# Nanobody mutations against an HPt domain from Nereida

The target, an HPt domain-containing protein from Nereida: MIDWAQVRALQSDVGDEIFDEVVKIFDIETRGLIGALEGSTTDAERSKIAHGIRGSAVNFGMSDVVEAAKQIEQQPENVAHVATLRQAYDSTIDVFLTNLGAKRLNQEFG

The starting nanobody: QVQLVESGGGLVQPGRSLRLSCAASGYLFSIFGKAWYRQAPGKQRELVASINQVDITDYADSVKGRFTISRDNGKNTVYLQMNSLKPEDTAVYYCNVGDLSYWGQGTQVTVSS

Predicted complex (target, then binder):
């Protein structure tokens, strides 16, 4: 689920001109962290990476990604949670980008 | 709007130390990695040090062992501790968040005998 009030606050804070760059970089970095998480070999490493993902996802209003990352932090030994996070992110980023296009149109009419 | 404010530069003798600070506004500090870049006159801007969201750091070879990047989430601030300064460290230093295309005015560091 996406907290669009949080997304709008972020957009207002960074400004419309760089917001697309901010979103693009977030996606690249988050996919990189998920890849590192999938390749991780220790509980400490998994917990640390998941913590970083959770912090970023909070600011983008991605509550399902936040919750999946929290489960890894709480149970880093359970590697099945990593697949859950990947699926949550893949689903959420697709919805986010689709609705972000619709939000731009609404801003122009607002 | 994005706001990055660098401070802590100055004129110092070789071998001395300086600590640079960068205050970041808004949500950017908590989202992305941070970096210090520098640009000497007539040179391209170059990466000096970086720290990502999980506190993994990296350094340019020319500053390894002398410079330390760190952050304070409670103050929305990233630091560069610069020890054993050399004349070749003379430059304007800029902080950056997320490798975004936004840059502040920077802070001048001059190392001169």
């Amino acid at each position: 689920m996406i907290d669009w009030a949080q997304v709008r606050a972020l957009q207002s804070d960074v400004g419309d001109e760089i917001f697309d760059e901010v979103v693009k970089i977030f996606d690249i970095e988050t996919r990189g962290l998920i890849g590192a998480l999938e390749g991780s070999t220790t509980d400490a490493e998994r917990s640390k990476i998941a913590h970083g993902i959770r912090g970023s996802a909070v600011n983008f209003g991605m509550s399902d990604v936040v919750e999946a990352a929290k489960q890894i932090e709480q149970q880093p030994e359970n590697v099945a949670h990593v697949a859950t996070l990947r699926q949550a992110y893949d689903s959420t980023i697709d919805v986010f980008l689709t609705n972000l296009g619709a939000k731009r149109l609404n801003q122009e009419f607002g | 709007q994005v706001q990055l404010v660098e401070s802590g530069g100055g004129l110092v003798q070789p071998g001395r130390s300086l600590r640079l600070s960068c205050a970041a506004s808004g949500y950017l500090f908590s989202i992305f990695g941070k970096a210090w870049y520098r640009q000497a006159p007539g040179k391209q801007r170059e990466l000096v040090a970086s720290i990502n969201q999980v506190d993994i750091t990296d350094y340019a070879d020319s500053v390894k062992g002398r410079f330390t990047i760190s952050r304070d989430n409670g103050k929305n601030t990233v630091y560069l501790q610069m020890n054993s300064l050399k004349p070749e460290d003379t430059a304007v230093y800029y902080c950056n968040v997320g490798d975004l295309s936004y840059w502040g005015q920077g802070t001048q560091v001059t190392v001169s005998s």

The site is largely helical. The target's Leu10, Val14, Ile18, Val22, Ile25, Phe26 and Phe60 offer hydrophobic surface, while its Asp13, Glu21, Glu29, Lys48, Ser56 and Asn59 offer polar partners. Numbering runs sequentially along each chain, with no antibody scheme.

All structures and binding changes here are computer predictions, untested in the lab. Mutations are always in the binder, and each mutant is built on and compared with the template, the best design so far.

## 1. Phe32Arg

Could Phe32Arg tighten the binder's hold?

No, the predicted hold is looser. In CDR1, Phe32 rests on the target's Val22, Ile25, Phe26 and Glu29, whereas the mutant has no reliable pose. Arginine could in principle pair with the glutamate, but its charge probably suits the hydrophobic neighbours poorly.

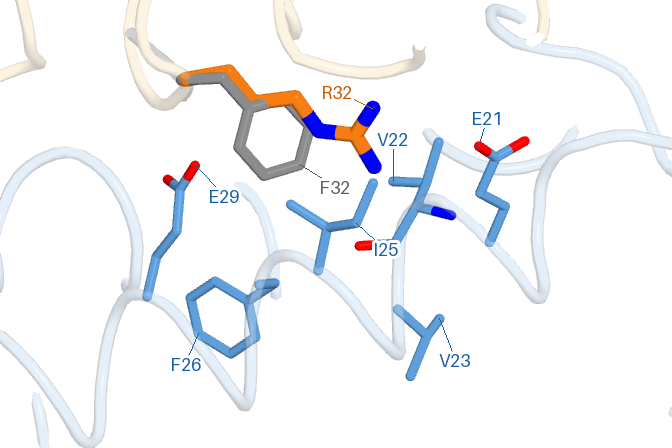
Phe32Arg laid onto the template's pose, with the old side chain gray, the new one orange and target residues, including Val22, Ile25, Phe26 and Glu29, blue. Each close-up shows one of several predicted models, with close polar atoms joined by dashes; the text follows the consensus of the predictions, so the two can differ.

## 2. Leu28Arg/Phe32Met

Is Leu28Arg/Phe32Met predicted to be better, worse or a tie?

Worse. CDR1's Leu28 lies against the target's Val14, where arginine would bring charge, and methionine trades the ring at 32 for a flexible chain. With no dependable pose, either could be responsible.

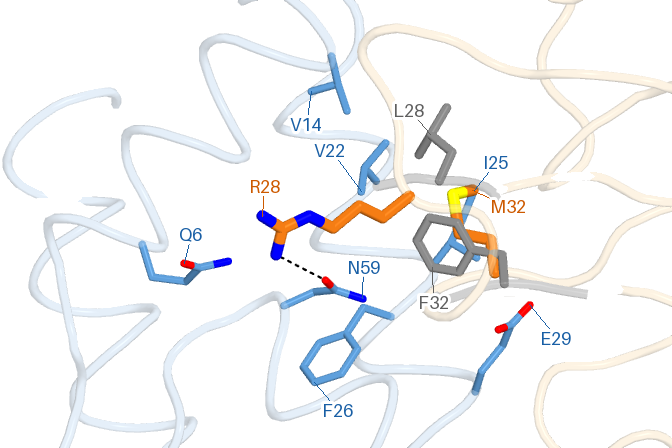
Leu28Arg/Phe32Met with the target's Val14, Val22, Ile25 and Phe26.

## 3. Phe32Asn/Leu100Gln

A colleague expects Phe32Asn/Leu100Gln to bind more poorly than the template. Do you agree?

Yes, the prediction supports your colleague. CDR3's Leu100 sits on the target's Glu21, Val22 and Ile25, sharing the last two with Phe32. Putting two polar amides against this greasy patch may explain why no convincing pose emerges.

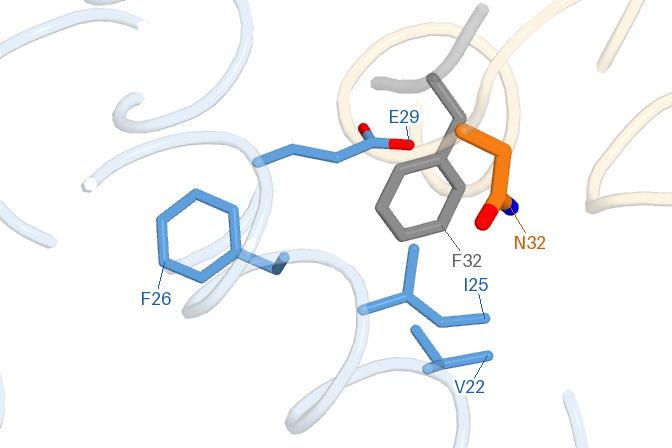
Phe32Asn with the target's Val22, Ile25, Phe26 and Glu29.

## 4. Leu100Arg/Ser101Asn

Might Leu100Arg/Ser101Asn grip the target more tightly?

No, the modelled grip weakens. In the template, CDR3's Ser101 hydrogen-bonds to the target's Glu21 through both backbone and side chain. Asparagine may disturb that geometry, and arginine replaces Leu100's hydrophobic side chain, but the pose is too uncertain to separate these effects.

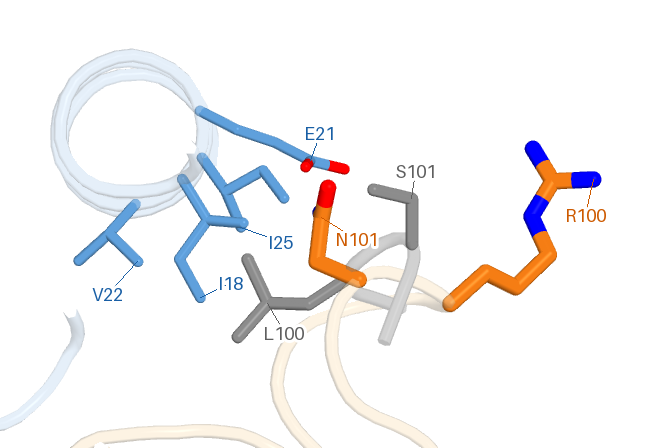
Leu100Arg/Ser101Asn laid onto the template's pose, with the target's Ile18, Glu21, Val22 and Ile25.

## 5. Tyr27Phe/Asp99Pro/Leu100Ile

Would you tag Tyr27Phe/Asp99Pro/Leu100Ile better, worse or a tie?

Worse, by prediction. CDR1's Tyr27 lies along the target's Ala9, Leu10 and Asp13, its backbone hydrogen-bonding to the aspartate. The mutant drops that tyrosine's hydroxyl, constrains CDR3 with proline and reshapes residue 100. It has no trustworthy pose to show which matters.

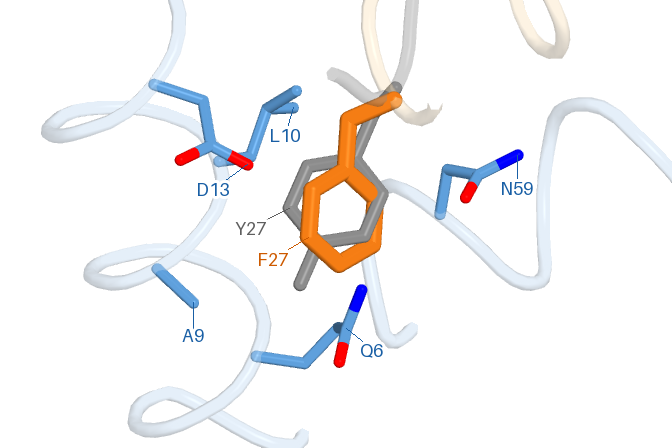
Tyr27Phe with the target's Gln6, Ala9, Leu10 and Asp13.

## 6. Tyr27Phe/Leu100Val

Is a colleague right that Tyr27Phe/Leu100Val binds less well?

Yes, computed binding is weaker. The pose is again unresolved, this time without proline. Valine may fall short of the target's Val22 and Ile25, or Tyr27's hydroxyl may matter, so even conservative swaps can carry a cost.

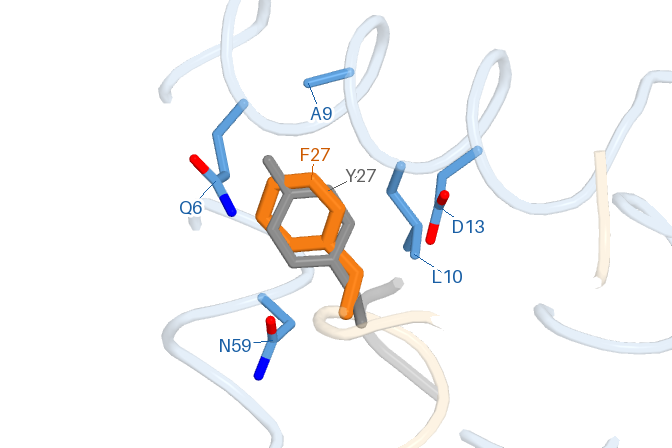
Tyr27Phe beside the target's Gln6, Ala9, Leu10 and Asn59.

## 7. Asp99Glu

Could Asp99Glu strengthen the hold?

No, the predicted hold stays similar. Either acid at this CDR3 position only grazes the target's Glu21 and Ile25, so an extra methylene apparently changes little. The template keeps Asp99.

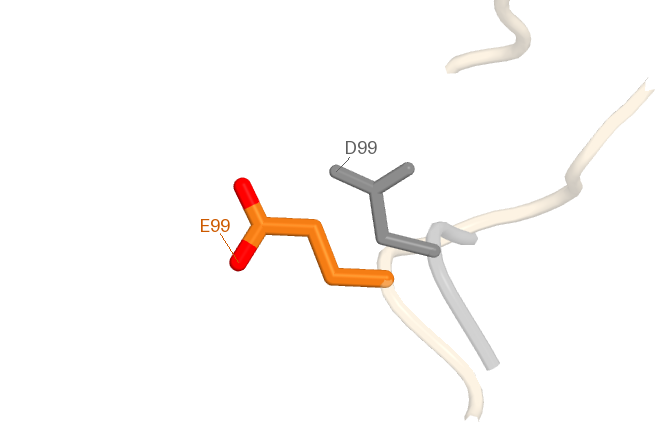
Asp99Glu, with no target residue near enough to be drawn.

## 8. Gly33Ser/Val54Ile

Where does Gly33Ser/Val54Ile fall: better, worse or a tie?

Better, in the prediction. CDR1's Gly33 hardly reaches the target's Glu29, but serine hydrogen-bonds to it through backbone and hydroxyl. In CDR2, Ile54 keeps valine's packing and backbone bond with the target's Lys48 and extends to its Leu33 and Ile49. Both plausibly help, and the pair enters the template.

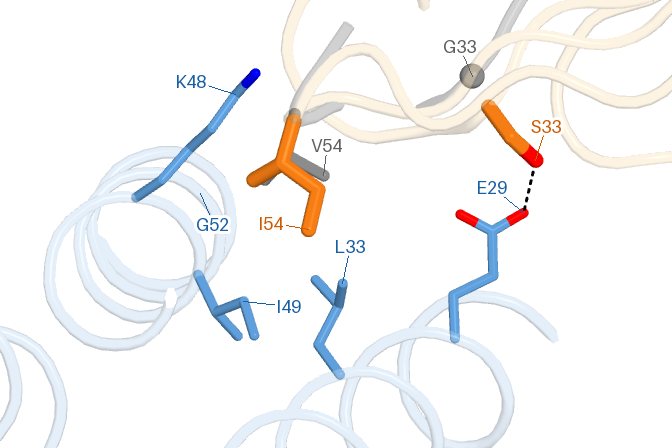
Gly33Ser/Val54Ile with the target's Glu29, Leu33, Lys48 and Ile49.

## 9. Leu28Asp/Phe32Tyr

Your colleague suspects that Leu28Asp/Phe32Tyr weakens binding. Does it?

Yes, predicted binding is far weaker. Leu28 now touches the target's Val14 and Val22, poor partners for aspartate, and tyrosine adds a hydroxyl near the target's Ile25 and Phe26. Burying either polar group could be costly, though no credible pose confirms this.

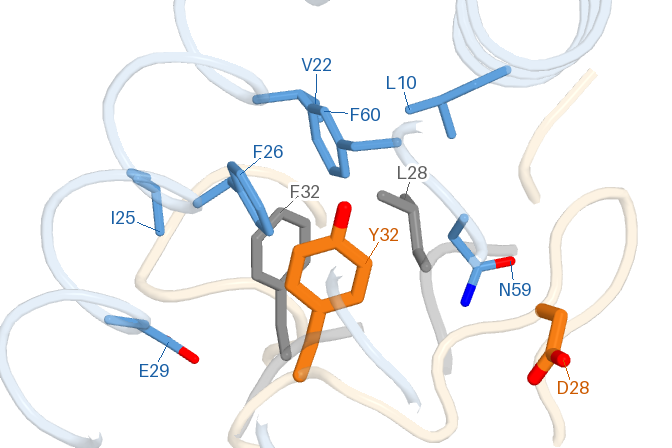
Leu28Asp/Phe32Tyr laid onto the template's pose, with the target's Leu10, Val22, Ile25 and Phe26.

## 10. Ser33Gly/Ile54Phe

Can Ser33Gly/Ile54Phe give a firmer hold?

No, the computed hold is much looser. Glycine removes the hydroxyl that bonds to the target's Glu29, and phenylalanine may be too bulky beside its Leu33, Lys48 and Ile49. The mutant's placement is uncertain, so both explanations remain inferences.

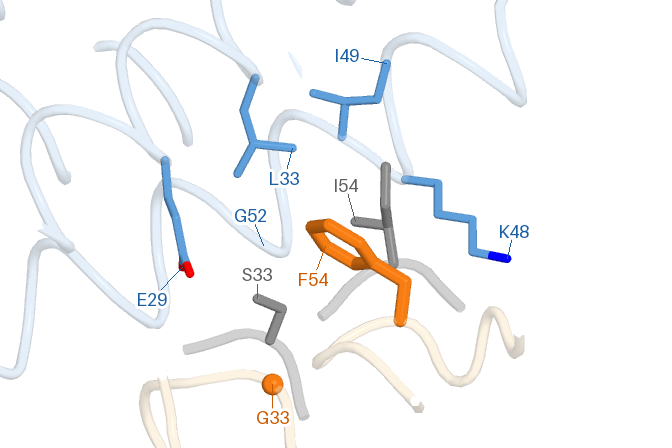
Ser33Gly/Ile54Phe with the target's Glu29, Leu33, Lys48 and Ile49.

## 11. Ser101Gly

Better, worse or a tie: which describes Ser101Gly?

It is predicted to be worse. Glycine loses serine's hydrogen bonds to the target's Glu21 and only brushes it. Farther away, binder Val2 leaves the target's Val14, and binder Ser30 loses its bond to the target's Asn59. This single mutation suggests that Ser101 helps seat the whole binder.

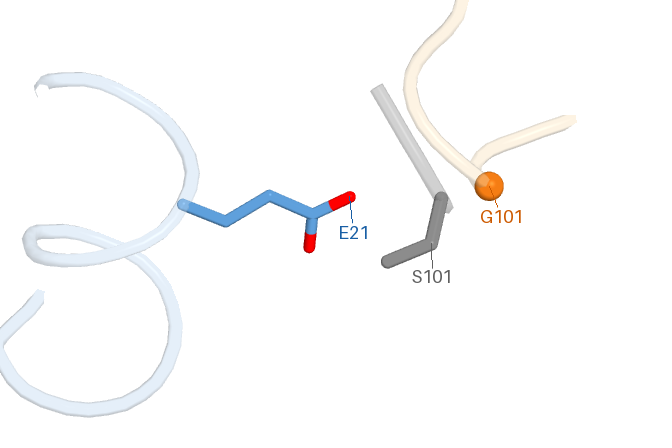
Ser101Gly with the target's Glu21.

## 12. Ser30Thr

Does Ser30Thr bind more poorly, as a colleague thinks?

No, predicted binding is comparable. CDR1's Ser30 hydrogen-bonds to the target's Asn59, while threonine makes only glancing contact. That bond appears dispensable here, but with nothing gained, Ser30 stays.

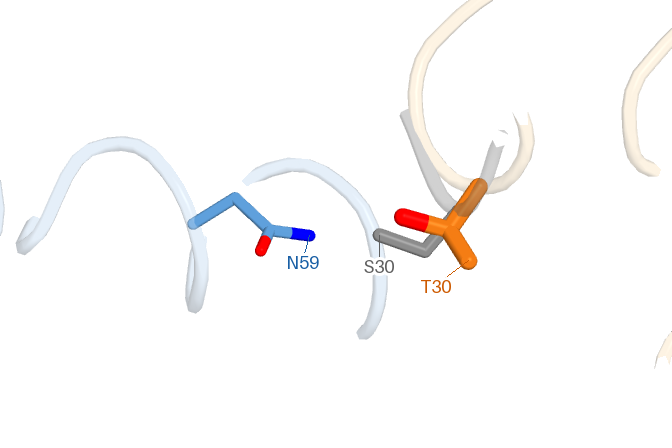
Ser30Thr with the target's Asn59.

## 13. Leu28Gly/Asn52Ser

Could Leu28Gly/Asn52Ser hold the target more tightly?

No, a looser hold is predicted. Glycine removes the side chain covering the target's Val14 and Val22, and no reliable pose remains. CDR2's Asn52 has no lasting target contact, making position 28 the likelier cause, although an effect on CDR2's shape is possible.

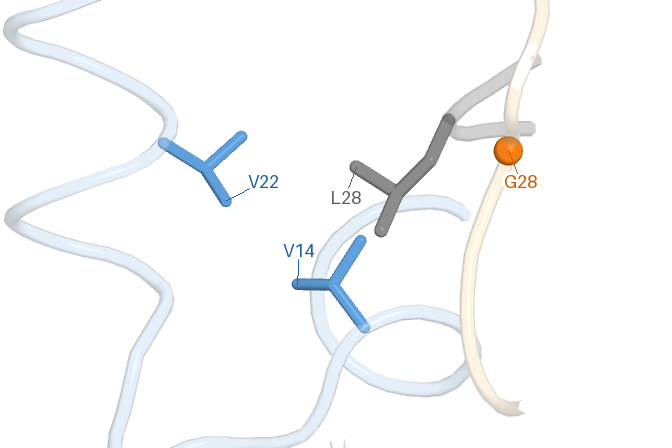
Leu28Gly with the target's Val14 and Val22.

## 14. Ser33Val/Leu100Ile

How would you tag Ser33Val/Leu100Ile: better, worse or a tie?

Worse, as modelled. Val33 keeps the backbone bond to the target's Glu29 but replaces the hydroxyl's bond with packing. Leu100 spans the target's Ile18, Glu21, Val22 and Ile25, whereas isoleucine, branching nearer the backbone, retains only Ile25. Either loss could contribute.

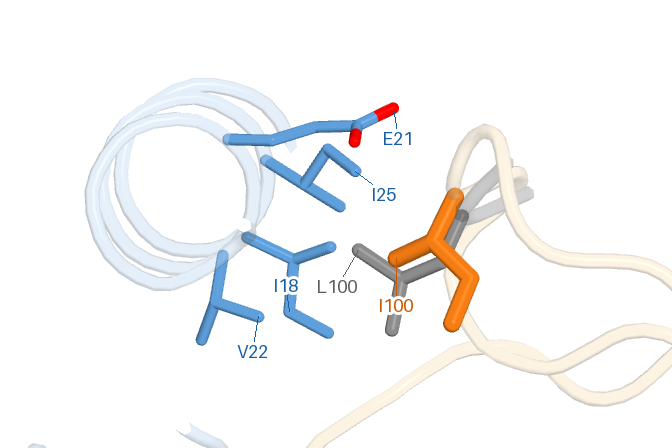
Leu100Ile with the target's Ile18, Glu21, Val22 and Ile25.

## 15. Gly26Tyr/Leu28Val/Phe32Leu

A colleague expects poorer binding from Gly26Tyr/Leu28Val/Phe32Leu. What is your view?

The prediction disagrees: it binds more strongly. CDR1's Gly26 has no persistent contact, but tyrosine lies against the target's Asn59 and hydrogen-bonds to it. Val28 only skims the target's Val14, and Leu32 keeps the target's Ile25 and Phe26 while giving up Val22 and Glu29. Binder Ile31 also gains the target's Phe26.

Smaller hydrophobic residues may let the loop settle differently, but the three effects cannot be separated. All three join the template.

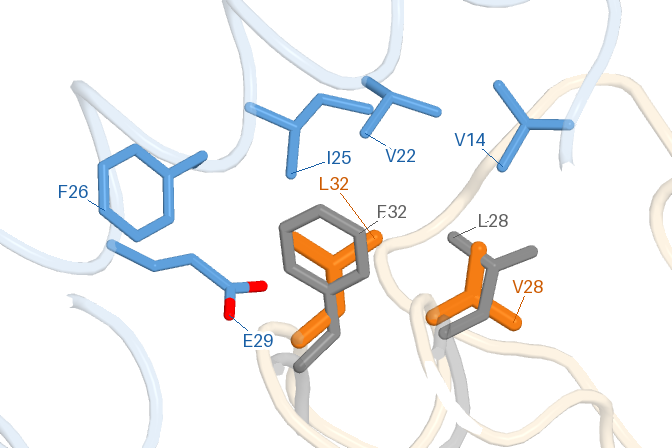
Leu28Val/Phe32Leu with the target's Val14, Val22, Ile25 and Phe26.

## 16. Ile31Ser

Might Ile31Ser tighten the hold?

Yes, the predicted hold is tighter. CDR1's Ile31 contacts the target's Leu10, Phe26, Ser56, Asn59 and Phe60. Serine gives up the hydrophobic partners, stays against Ser56 with a backbone hydrogen bond, and bonds to Asn59 through its side chain.

Binder Val28 now reaches the target's Leu10 and Phe60, and binder Tyr26 shifts from the target's Asn59 to Val14. The small polar residue seems to satisfy its polar neighbours while freeing room for Val28. Ser31 is carried forward.

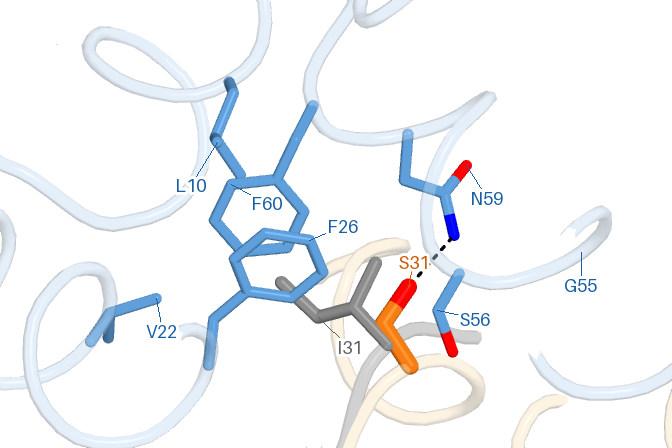
Ile31Ser with the target's Leu10, Phe26, Ser56, Asn59 and Phe60.

## 17. Ser31Gly/Ile54Phe

Does Ser31Gly/Ile54Phe come out better, worse or tied?

Far worse, by prediction. Glycine cannot supply the side-chain bond to the target's Asn59, and phenylalanine may crowd its Leu33 and Ile49. Both Phe54 mutants fare very badly and lack a dependable pose, which casts suspicion on the ring, but each also loses a serine.

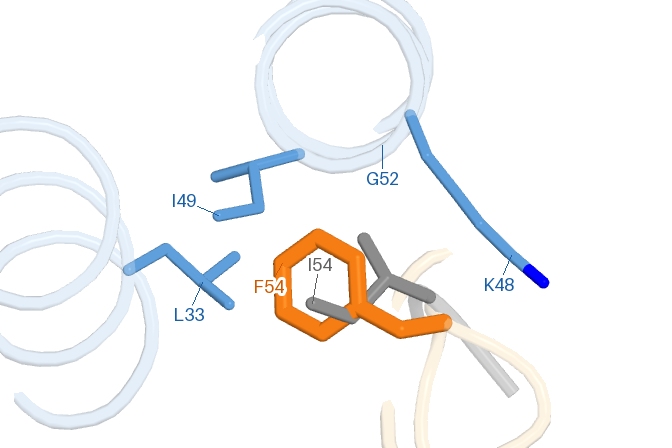
Ile54Phe with the target's Leu33, Lys48, Ile49 and Gly52.

## 18. Ser31Ile/Leu100Lys

Is your colleague correct that Ser31Ile/Leu100Lys binds less well?

Yes, according to the prediction. Ile31 packs against the target's Ser56 and Phe60 without serine's hydrogen bonds. Lys100 gives up leucine's contacts with the target's Glu21 and Val22 and finds no stable partner, despite the nearby acid.

Elsewhere, binder Tyr27, Val28 and Leu32 lose the target's Asn59, Phe60 and Phe26, respectively. New contacts from binder Tyr26 and Tyr102, to the target's Ile18 and Glu21, apparently do not compensate. Ser31Ile undoes the previous gain, so lysine's share is unclear.

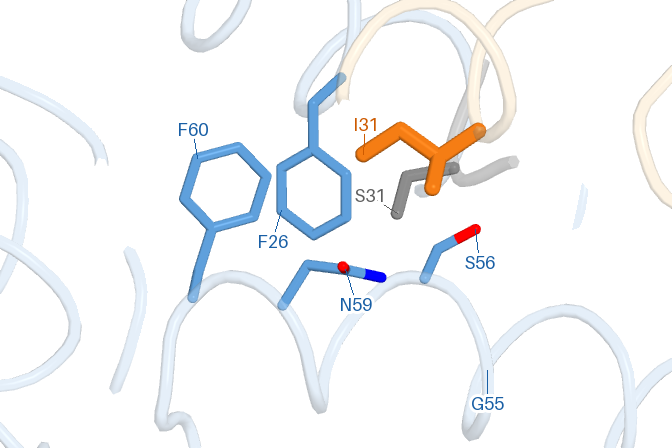
Ser31Ile with the target's Phe26, Ser56, Asn59 and Phe60.

## The best design

Mutant 16 is the overall best, carrying Gly26Tyr/Leu28Val/Ile31Ser/Phe32Leu/Gly33Ser/Val54Ile. It is predicted to bind far better than the starting nanobody, with moderate confidence in the modelled interface.

Its sequence: QVQLVESGGGLVQPGRSLRLSCAASYYVFSSLSKAWYRQAPGKQRELVASINQIDITDYADSVKGRFTISRDNGKNTVYLQMNSLKPEDTAVYYCNVGDLSYWGQGTQVTVSS

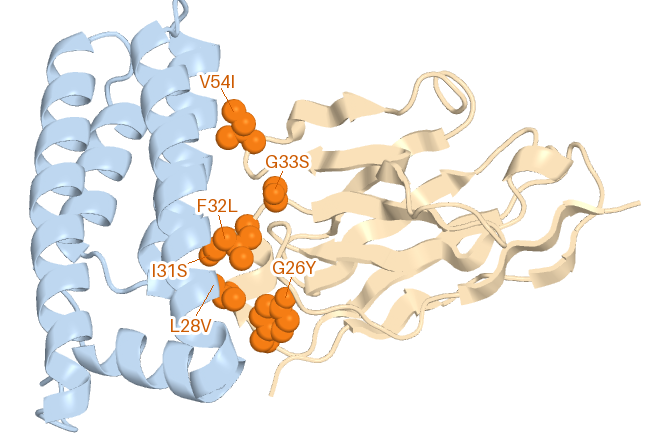
The whole final complex, with the target pale blue, the binder pale orange and side chains that differ from the start as orange spheres.

## What this target wants

The predictions favor medium-sized aliphatic side chains on the target's hydrophobic surface: binder Val28 on its Leu10, Val22 and Phe60, Leu32 on its Ile25 and Phe26, Ile54 on its Leu33 and Ile49, and Leu100 on its Glu21 and Val22. Binder Tyr26 and Tyr27 cover the stretch around the target's Asp13, with Tyr27 also hydrogen-bonding to its Gln6.

At the polar contacts they favor small hydrogen-bond donors: binder Ser31 for the target's Ser56 and Asn59, Ser33 for its Glu29, and Ser101 for its Glu21. Binder positions 30 and 99 tolerate the conservative swaps tried.

They argue against charged or polar residues at binder positions 28, 32 and 100, isoleucine or valine at 100, phenylalanine at 27 or 54, and glycine at 28, 31, 33 or 101. The clearest evidence comes from the single mutations at 31, 32 and 101, while the other preferences rest on combined changes.